# Fitting a minibinder to a ChsH2 domain protein

How can a small protein cover oily side chains while satisfying the polar backbone beside them? This site on the ChsH2 rubredoxin-like zinc ribbon domain-containing protein from Myxococcia posed that problem, with loops rich in phenylalanine and proline lying next to strands of mixed polarity.

Target sequence: MSESAPDDRVFLPFAPIPDHDSQPYWDALAQGEFRLQRCNGCEALRWPARALCNRCRSFEHTWEEIEATARIMSWIRTHQVFAPALREAVPYRVVQVVLEAQEDLLLIGGWLSSREPRAGERVEMEIIEGIEGYHFPCWKPNDTQQPNHSGRA

Starting minibinder, 73 residues: GPLLPFPEEVTIPDPRRKSGKLKRVIANVIVPAGEMTYYKLMRIHEESFRAVLERVAASDPDEDEVDVEVNLQ

Structure prediction before any mutation:
């Protein structure tokens, strides 16, 4: 599902090297699934992964598959070359999204469209393979705003 | 001198603006030396978004464009 400018390659060349707490997130992405920790104590979702819930201090959680839809909060057009691997990627776009699943969950990723992101627009995740078989969340427009119209046939 | 790295451009709402127009923020990011890693790159962008939000909150709502320096050293 690509556009004429298919992806911004900001994170794909960089191995995340997961730790014990984050490994299930990356394993799920490699299987095409988006999973987050949900605290068994207070039911909050969280990312980055942590052993201890920062809300209720429970050590118990479940890795739950989450609907990968969000809204654009803001976005950056990056011209700086932060690493040699990014020299030919600039300028690239990075979006900050707020997940529909929980309104205080923010994620960052590349933008998979030729047009610029629009604040507040609905987006959906596309999981893209990068370095060493790691898979990364990226974001694209969610043009499926039918049929939230009331009754106009 | 040689041109400095081009800044990051961020568009973000300022809820105080009656027009609903987004504010444009030019962020110049200063990163610590060393090899770039996934987490460092994520941190650069996370801090840029945070610094931008703080800068917008401190700005005059009628300004269309403001600048901020993001120093991660």
């Amino acid at each position: 599902m690509s556009e004429s400018a298919p992806d911004d390659r900001v994170f794909l060349p960089f191995a995340p090297i997961p730790d014990h707490d984050s490994q299930p997130y990356w394993d799920a992405l490699a299987q095409g699934e988006f999973r987050l920790q949900r605290c068994n104590g207070c039911e909050a979702l969280r990312w980055p992964a942590r052993a201890l819930c920062n809300r209720c201090r429970s050590f118990e959680h479940t890795w739950e598959e989450i609907e990968a839809t969000a809204r654009i909060m803001s976005w950056i057009r990056t011209h700086q070359v932060f690493a040699p691997a990014l020299r030919e990627a600039v300028p690239y776009r990075v979006v900050q999204v707020v997940l529909e699943a929980q309104e205080d969950l923010l994620l960052i990723g590349g933008w998979l469209s030729s047009r610029e992101p629009r604040a507040g627009e609905r987006v959906e995740m596309e999981i893209i393979e990068g370095i060493e078989g790691y898979h990364f969340p990226c974001w694209k427009p969610n043009d499926t705003q039918q049929p939230n119209h009331s009754g106009r046939a | 001198g040689p041109l400095l790295p081009f800044p990051e451009e961020v568009t973000i709402p300022d809820p105080r603006r009656k027009s609903g127009k987004l504010k444009r923020v030019i962020a110049n990011v200063i990163v610590p030396a060393g090899e770039m890693t996934y987490y460092k790159l994520m941190r650069i962008h996370e801090e840029s978004f945070r610094a931008v939000l703080e800068r917008v909150a401190a700005s005059d709502p009628d300004e269309d464009e403001v600048d901020v320096e993001v120093n991660l050293q």

Each design was made from the best one so far, the incumbent, and compared with it. All structures and outcomes described here were computed predictions, and none came from an experiment.

## The middle of the binder's helix

The swap p.His45Asp made a far poorer predicted binder. The histidine had hydrogen-bonded to target Thr78 and rested against Phe82, Tyr92 and Val94, whereas aspartate met the target's Ile76 and Ile108. Losing the ring and placing a negative charge among hydrocarbons probably both hurt.

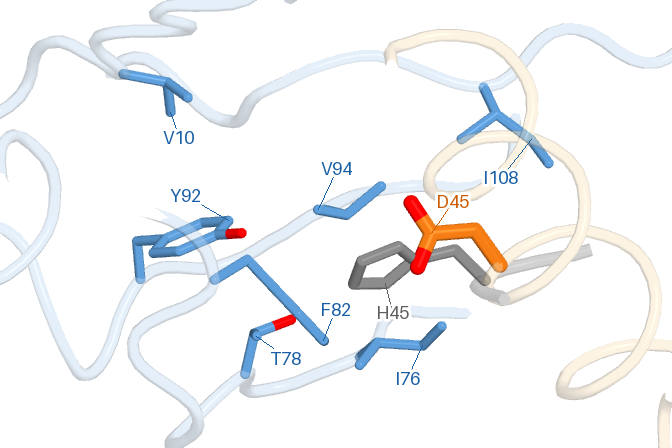
The p.His45Asp swap near target Ile76, Thr78, Phe82 and Ile108, with the old side chain gray, the new one orange and target residues blue. Only one of the repeated predictions is pictured each time, with dashes for its possible hydrogen bonds; a bond that most other predictions lack is treated as absent in the text.

At the same position, p.His45Thr also gave a poorer predicted binder, though less drastically. Threonine touched target Ile108 and kept none of histidine's partners. Since it is neutral, charge alone seemed unlikely to explain the preference for histidine, and size or shape probably mattered too.

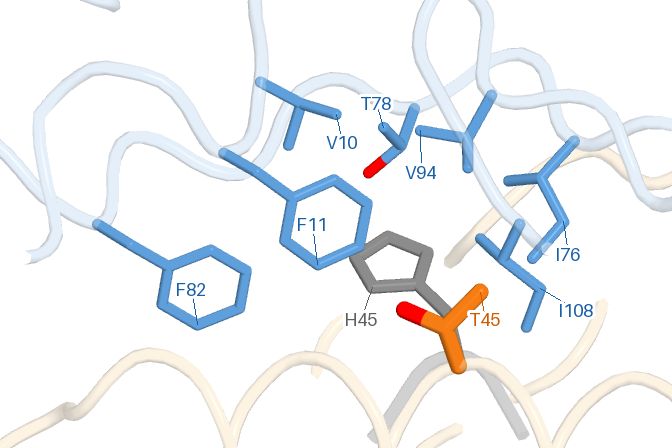
The p.His45Thr swap amid target Thr78, Phe82, Val94 and Ile108.

One helical turn earlier, p.Leu41Lys produced a far poorer predicted binder. Leucine had nestled among target Val10, Phe11, Phe14, Phe82 and Leu86, but the lysine design could not be placed reliably on the target. Burying a charged amine in so oily a pocket was the likely obstacle. The start remained the incumbent.

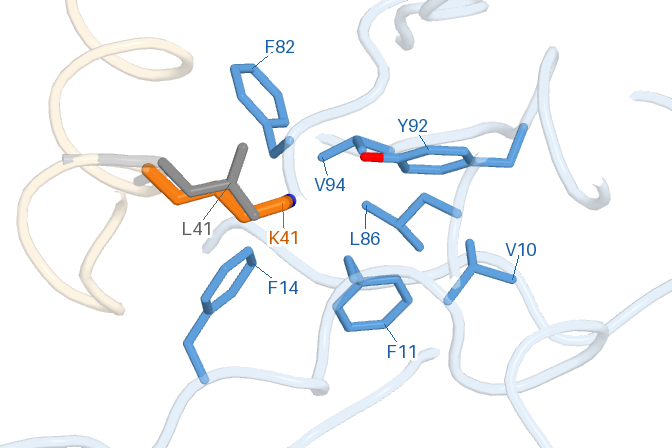
The p.Leu41Lys swap with target Val10, Phe11, Phe14, Phe82 and Leu86.

## The paired strand and a nearby loop

With p.Thr11Phe, in the binder's first strand, the design was a better predicted binder and became the incumbent. A backbone hydrogen bond to target Trp75 persisted while that to Ser74 dropped away, and the new ring lay against Trp75. Binder Glu9 also gained a salt bridge to target Arg77. Aromatic contact plausibly reinforced the pairing of the strands.

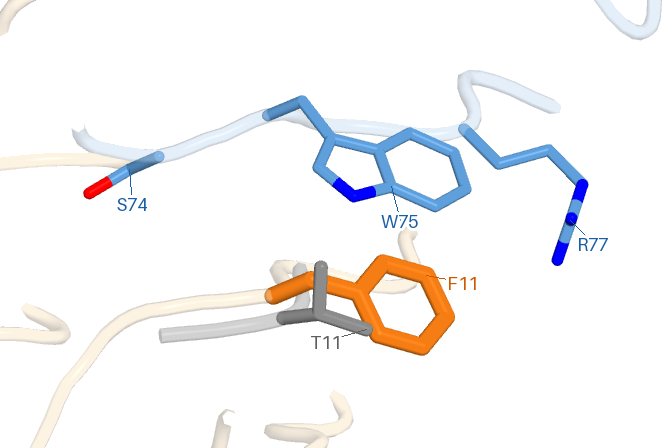
The p.Thr11Phe swap beside target Ser74, Trp75 and Arg77.

The loop swap p.Leu22Pro left predicted binding about the same and was not kept. Leucine had touched target Ala119, while proline only grazed Trp75, suggesting that this peripheral contact contributed little.

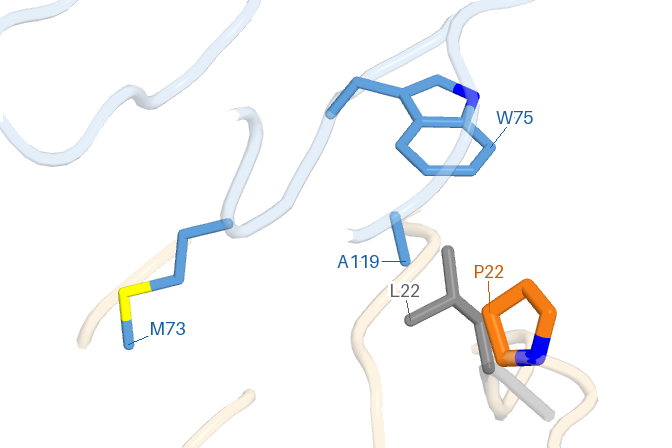
The p.Leu22Pro swap near target Met73, Trp75 and Ala119.

Back on the strand, p.Glu9Phe/p.Phe11Trp/p.Ile12Val yielded a poorer predicted binder. Binder position 9 lost its backbone bond and salt bridge to target Arg77, though it still touched His79. The new tryptophan leaned on Arg77 without pairing with Trp75, and valine only brushed Ser74, isoleucine's former partner. Disrupted strand pairing was a reasonable explanation, but no single swap could be blamed.

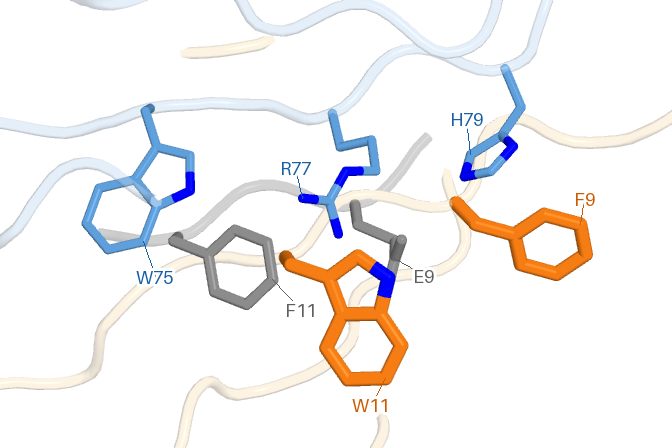
The p.Glu9Phe/p.Phe11Trp swaps beside target Trp75, Arg77 and His79.

## The start of the helix and the strand edge

Near the start of the helix, p.Tyr39Leu made neither a better nor a poorer predicted binder, so the incumbent stayed. Tyrosine had lain against target Pro16 and hydrogen-bonded to its backbone, whereas leucine found no lasting partner. Those tyrosine contacts were apparently dispensable.

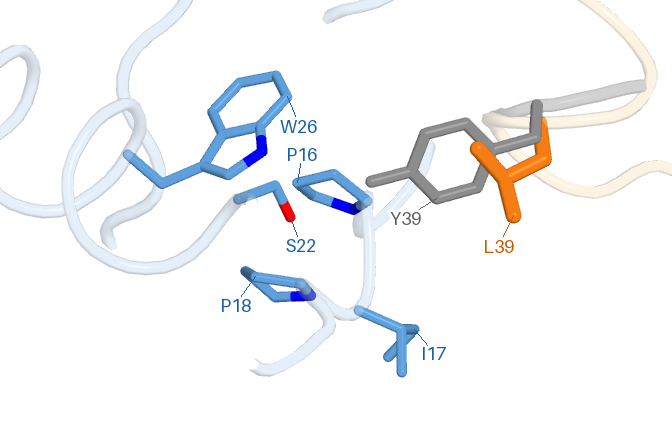
The p.Tyr39Leu swap near target Pro16, Ile17 and Trp26.

A poorer predicted binder came from the strand swap p.Glu9Gln. Glutamine resembles glutamate in shape but lacks its charge, and the salt bridge to target Arg77 vanished. The backbone hydrogen bond also moved from target Arg77 to His79, so a shifted strand may have mattered more than the missing charge itself.

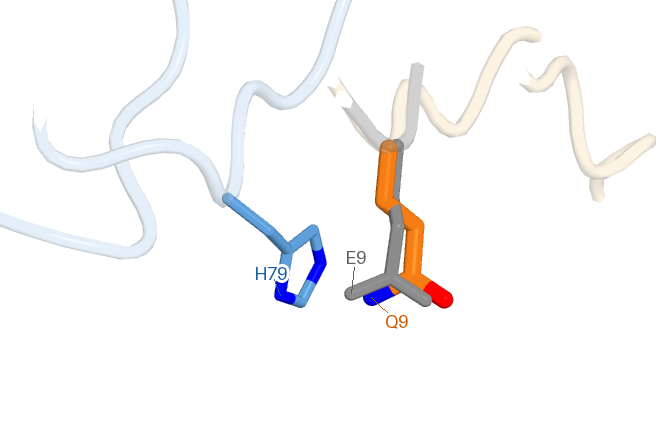
The p.Glu9Gln swap beside target His79, with the old binder laid onto the new pose.

The helix swap p.Tyr39Asn gave a better predicted binder and was carried forward. Like leucine, asparagine gave up the contacts with target Pro16 and formed no steady replacement. Elsewhere, binder Leu4 reached target Phe82, and binder Phe6 gained a backbone hydrogen bond to target Gln80. The local contacts did not explain why asparagine outdid leucine.

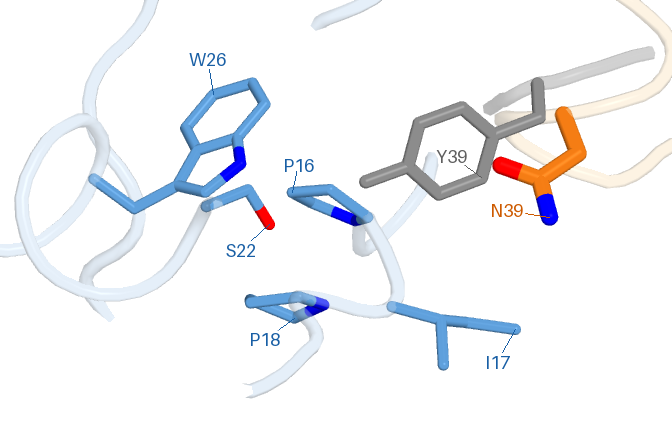
The p.Tyr39Asn swap near target Pro16, Ile17 and Trp26.

## The binder's loops and aromatic rings

Combining loop and helix swaps, p.Phe6His/p.Pro13Met/p.Tyr38Phe was a poorer predicted binder. Histidine stayed against target His79 but lost Gln80, while methionine touched target Ala119 as proline had. Binder Phe38 kept tyrosine's neighbors, including target Phe14, Trp26 and Phe136. Of the swapped positions, only 6 had changed its partners.

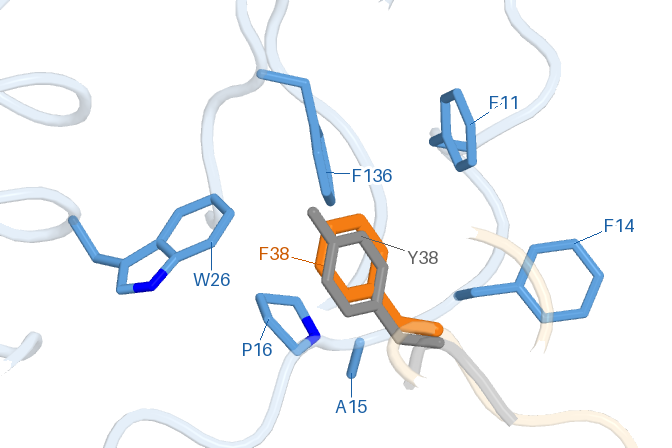
The p.Tyr38Phe swap among target Phe11, Phe14, Pro16, Trp26 and Phe136.

On its own, p.Phe6His again made a poorer predicted binder, showing that this swap sufficed for a loss. The contact and backbone bond with target Gln80 disappeared, and binder Leu4 left target Gln80 and Phe82. The larger, less polar phenylalanine may have held this loop in place.

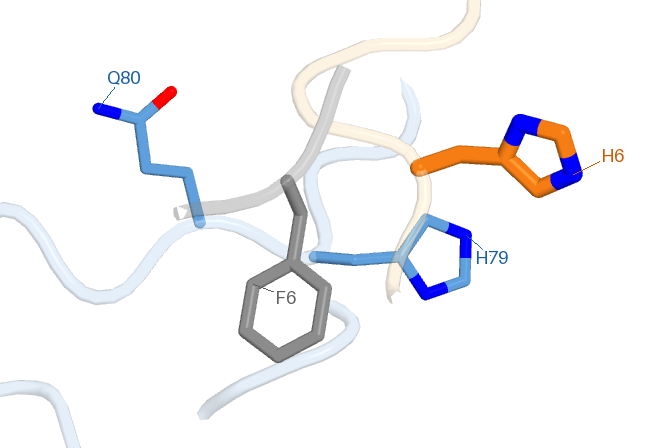
The p.Phe6His swap beside target His79 and Gln80.

## Across the helix face and the strand

The helix design p.Asn39Ile/p.Leu41Phe/p.Phe49Tyr was a far poorer predicted binder. Position 39 still lacked a steady partner. Binder Phe41 kept target Phe14 and Phe82 but traded Val10 and Phe11 for Leu12. Binder Tyr49 retained phenylalanine's contacts and added hydrogen bonds to the target backbone at Val94 and Gln96. A poorly fitting ring at 41 or the cost of burying a hydroxyl at 49 could have outweighed those bonds, but the effects were not separated.

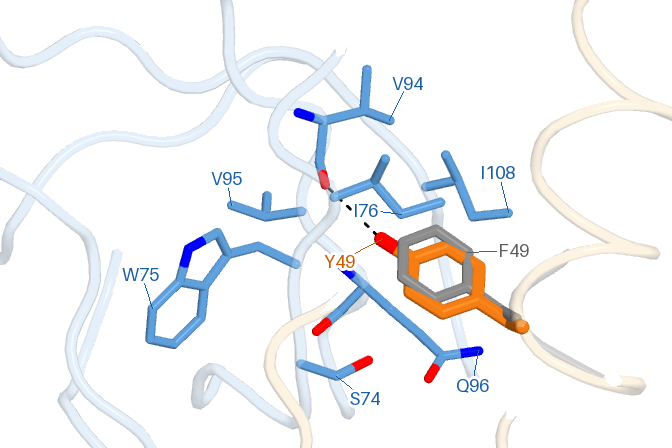
The p.Phe49Tyr swap among target Ile76, Val94, Gln96 and Ile108.

Predicted binding was essentially unchanged by p.Pro5Ser/p.Glu9Leu/p.Met42Phe, and the incumbent stood. Serine lost proline's faint touch on target Gln80, and binder Phe42 met target Phe11 and Ile108 as methionine had. Binder Leu9 gave up the salt bridge to target Arg77 yet kept the backbone bond, which both poorer designs altered at this position had lost. Pairing therefore seemed more important than charge, although the accompanying swaps might have compensated.

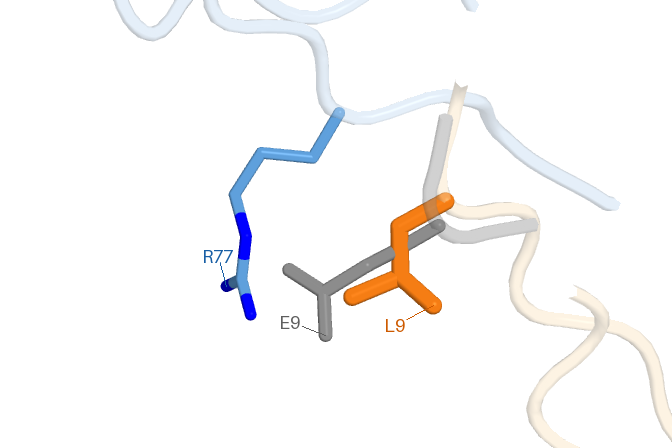
The p.Glu9Leu swap beside target Arg77.

Spanning strand and helix, p.Glu8Gln/p.Phe11Gln/p.Tyr38Arg resulted in a far poorer predicted binder. Binder Gln8 kept a hydrogen bond to target Thr78 but lost Ile76 and Gln80, and binder Gln11 lost the backbone bonds, only skimming target Trp75. Arginine left target Phe11 and brought a charge among Phe14, Trp26 and Phe136. Weaker pairing and a partly buried charge may both have contributed.

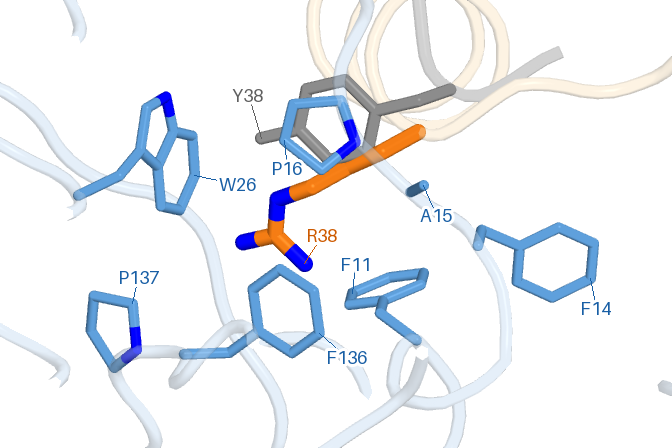
The p.Tyr38Arg swap among target Phe11, Phe14, Trp26 and Phe136.

Spanning strand and loops, p.Val10Phe/p.Leu22Pro/p.Thr37Val made a better predicted binder, and all three swaps entered the incumbent. Binder Phe10 offered target Ile76 a larger side chain than valine had. Binder Val37 reached target Ile17, where threonine had merely grazed Phe14, and neighboring Tyr38 gained a backbone bond with target Ala15. Proline loosened the contact with target Trp75 and had earlier been neutral alone, so added hydrophobic surface at 10, 37 or both was the likelier cause.

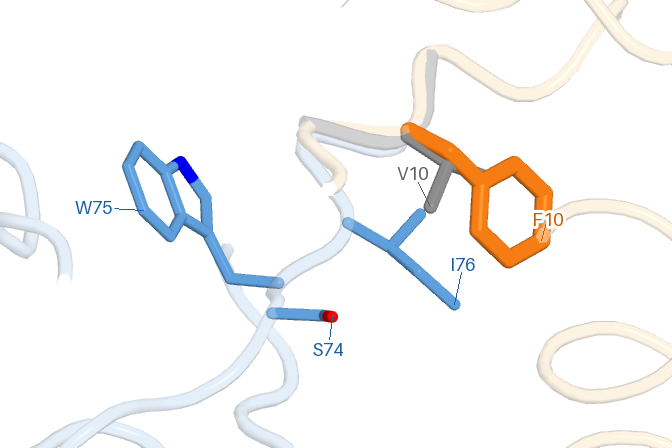
The p.Val10Phe swap beside target Ser74, Trp75 and Ile76.

With p.Ile12Gln/p.Met42Phe/p.His45Ile, the design became a far poorer predicted binder, and no dependable arrangement of the complex emerged. Previously, binder Ile12 had skimmed target Ser74, while Met42 and His45 both touched target Phe11 and Ile108, with histidine also reaching Val94. Earlier designs cast suspicion on the loss of histidine, though this combination could not confirm it.

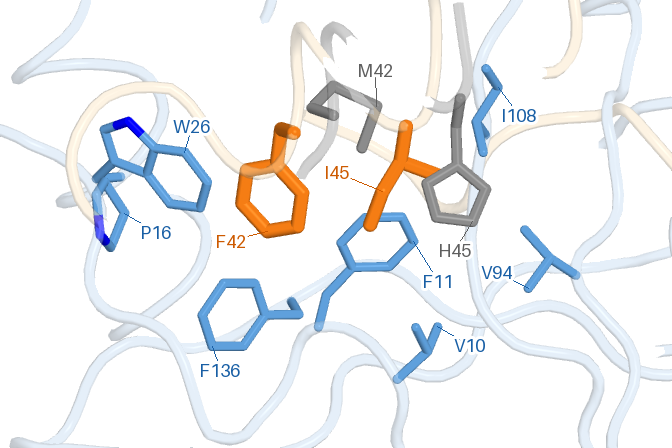
The p.Met42Phe/p.His45Ile swaps, laid onto the earlier design's pose, near target Phe11, Val94 and Ile108.

The strand swap p.Phe10His gave a poorer predicted binder and was set aside. Both rings touched target Ile76, but binder Pro13 moved from target Met73 and Ser74 to Ala119. A polar imidazole was probably a worse match for isoleucine's hydrocarbon surface.

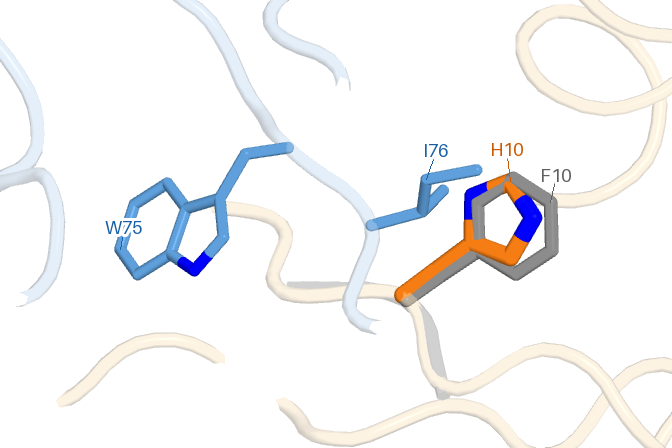
The p.Phe10His swap beside target Trp75 and Ile76.

## The interface as a whole

The best design in the series carried p.Val10Phe/p.Thr11Phe/p.Leu22Pro/p.Thr37Val/p.Tyr39Asn. It was a far better predicted binder than the start, with a confidently modelled interface.

Final sequence: GPLLPFPEEFFIPDPRRKSGKPKRVIANVIVPAGEMVYNKLMRIHEESFRAVLERVAASDPDEDEVDVEVNLQ

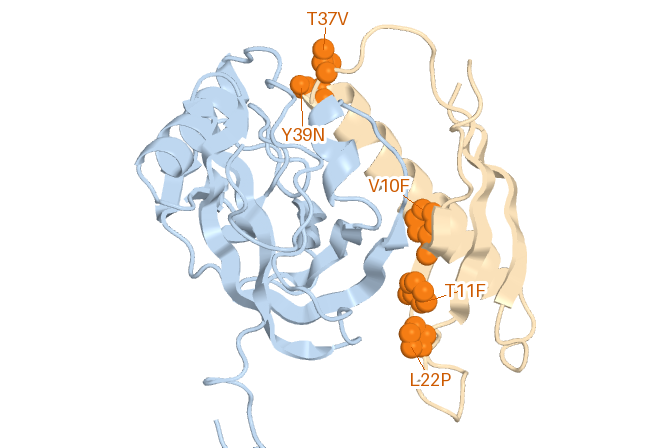
The final complex, with the target pale blue, the binder pale orange and side chains that differ from the start as orange spheres.

The predictions favored a binder strand whose backbone paired with target Trp75 and Arg77, with phenylalanines at binder positions 10 and 11 covering target Ile76 and Trp75. Glutamate suited position 9, although its salt bridge appeared negotiable when pairing survived. Phenylalanine was preferred to histidine at position 6, beside target His79 and Gln80.

Along the helix, they favored keeping Leu41 in the target's phenylalanine-rich pocket and His45 near target Val94. The best design also retained Tyr38 among the target's aromatic rings and the hydrophobic Met42 and Phe49 against target Ile108, though none was varied alone. Small, polar asparagine did best at 39, and in the final model it hydrogen-bonded to the backbone of target Ile17, which binder Val37 also touched. The changes to avoid were those that put charge into oily pockets, made the strand's phenylalanines polar or pulled the paired backbones apart.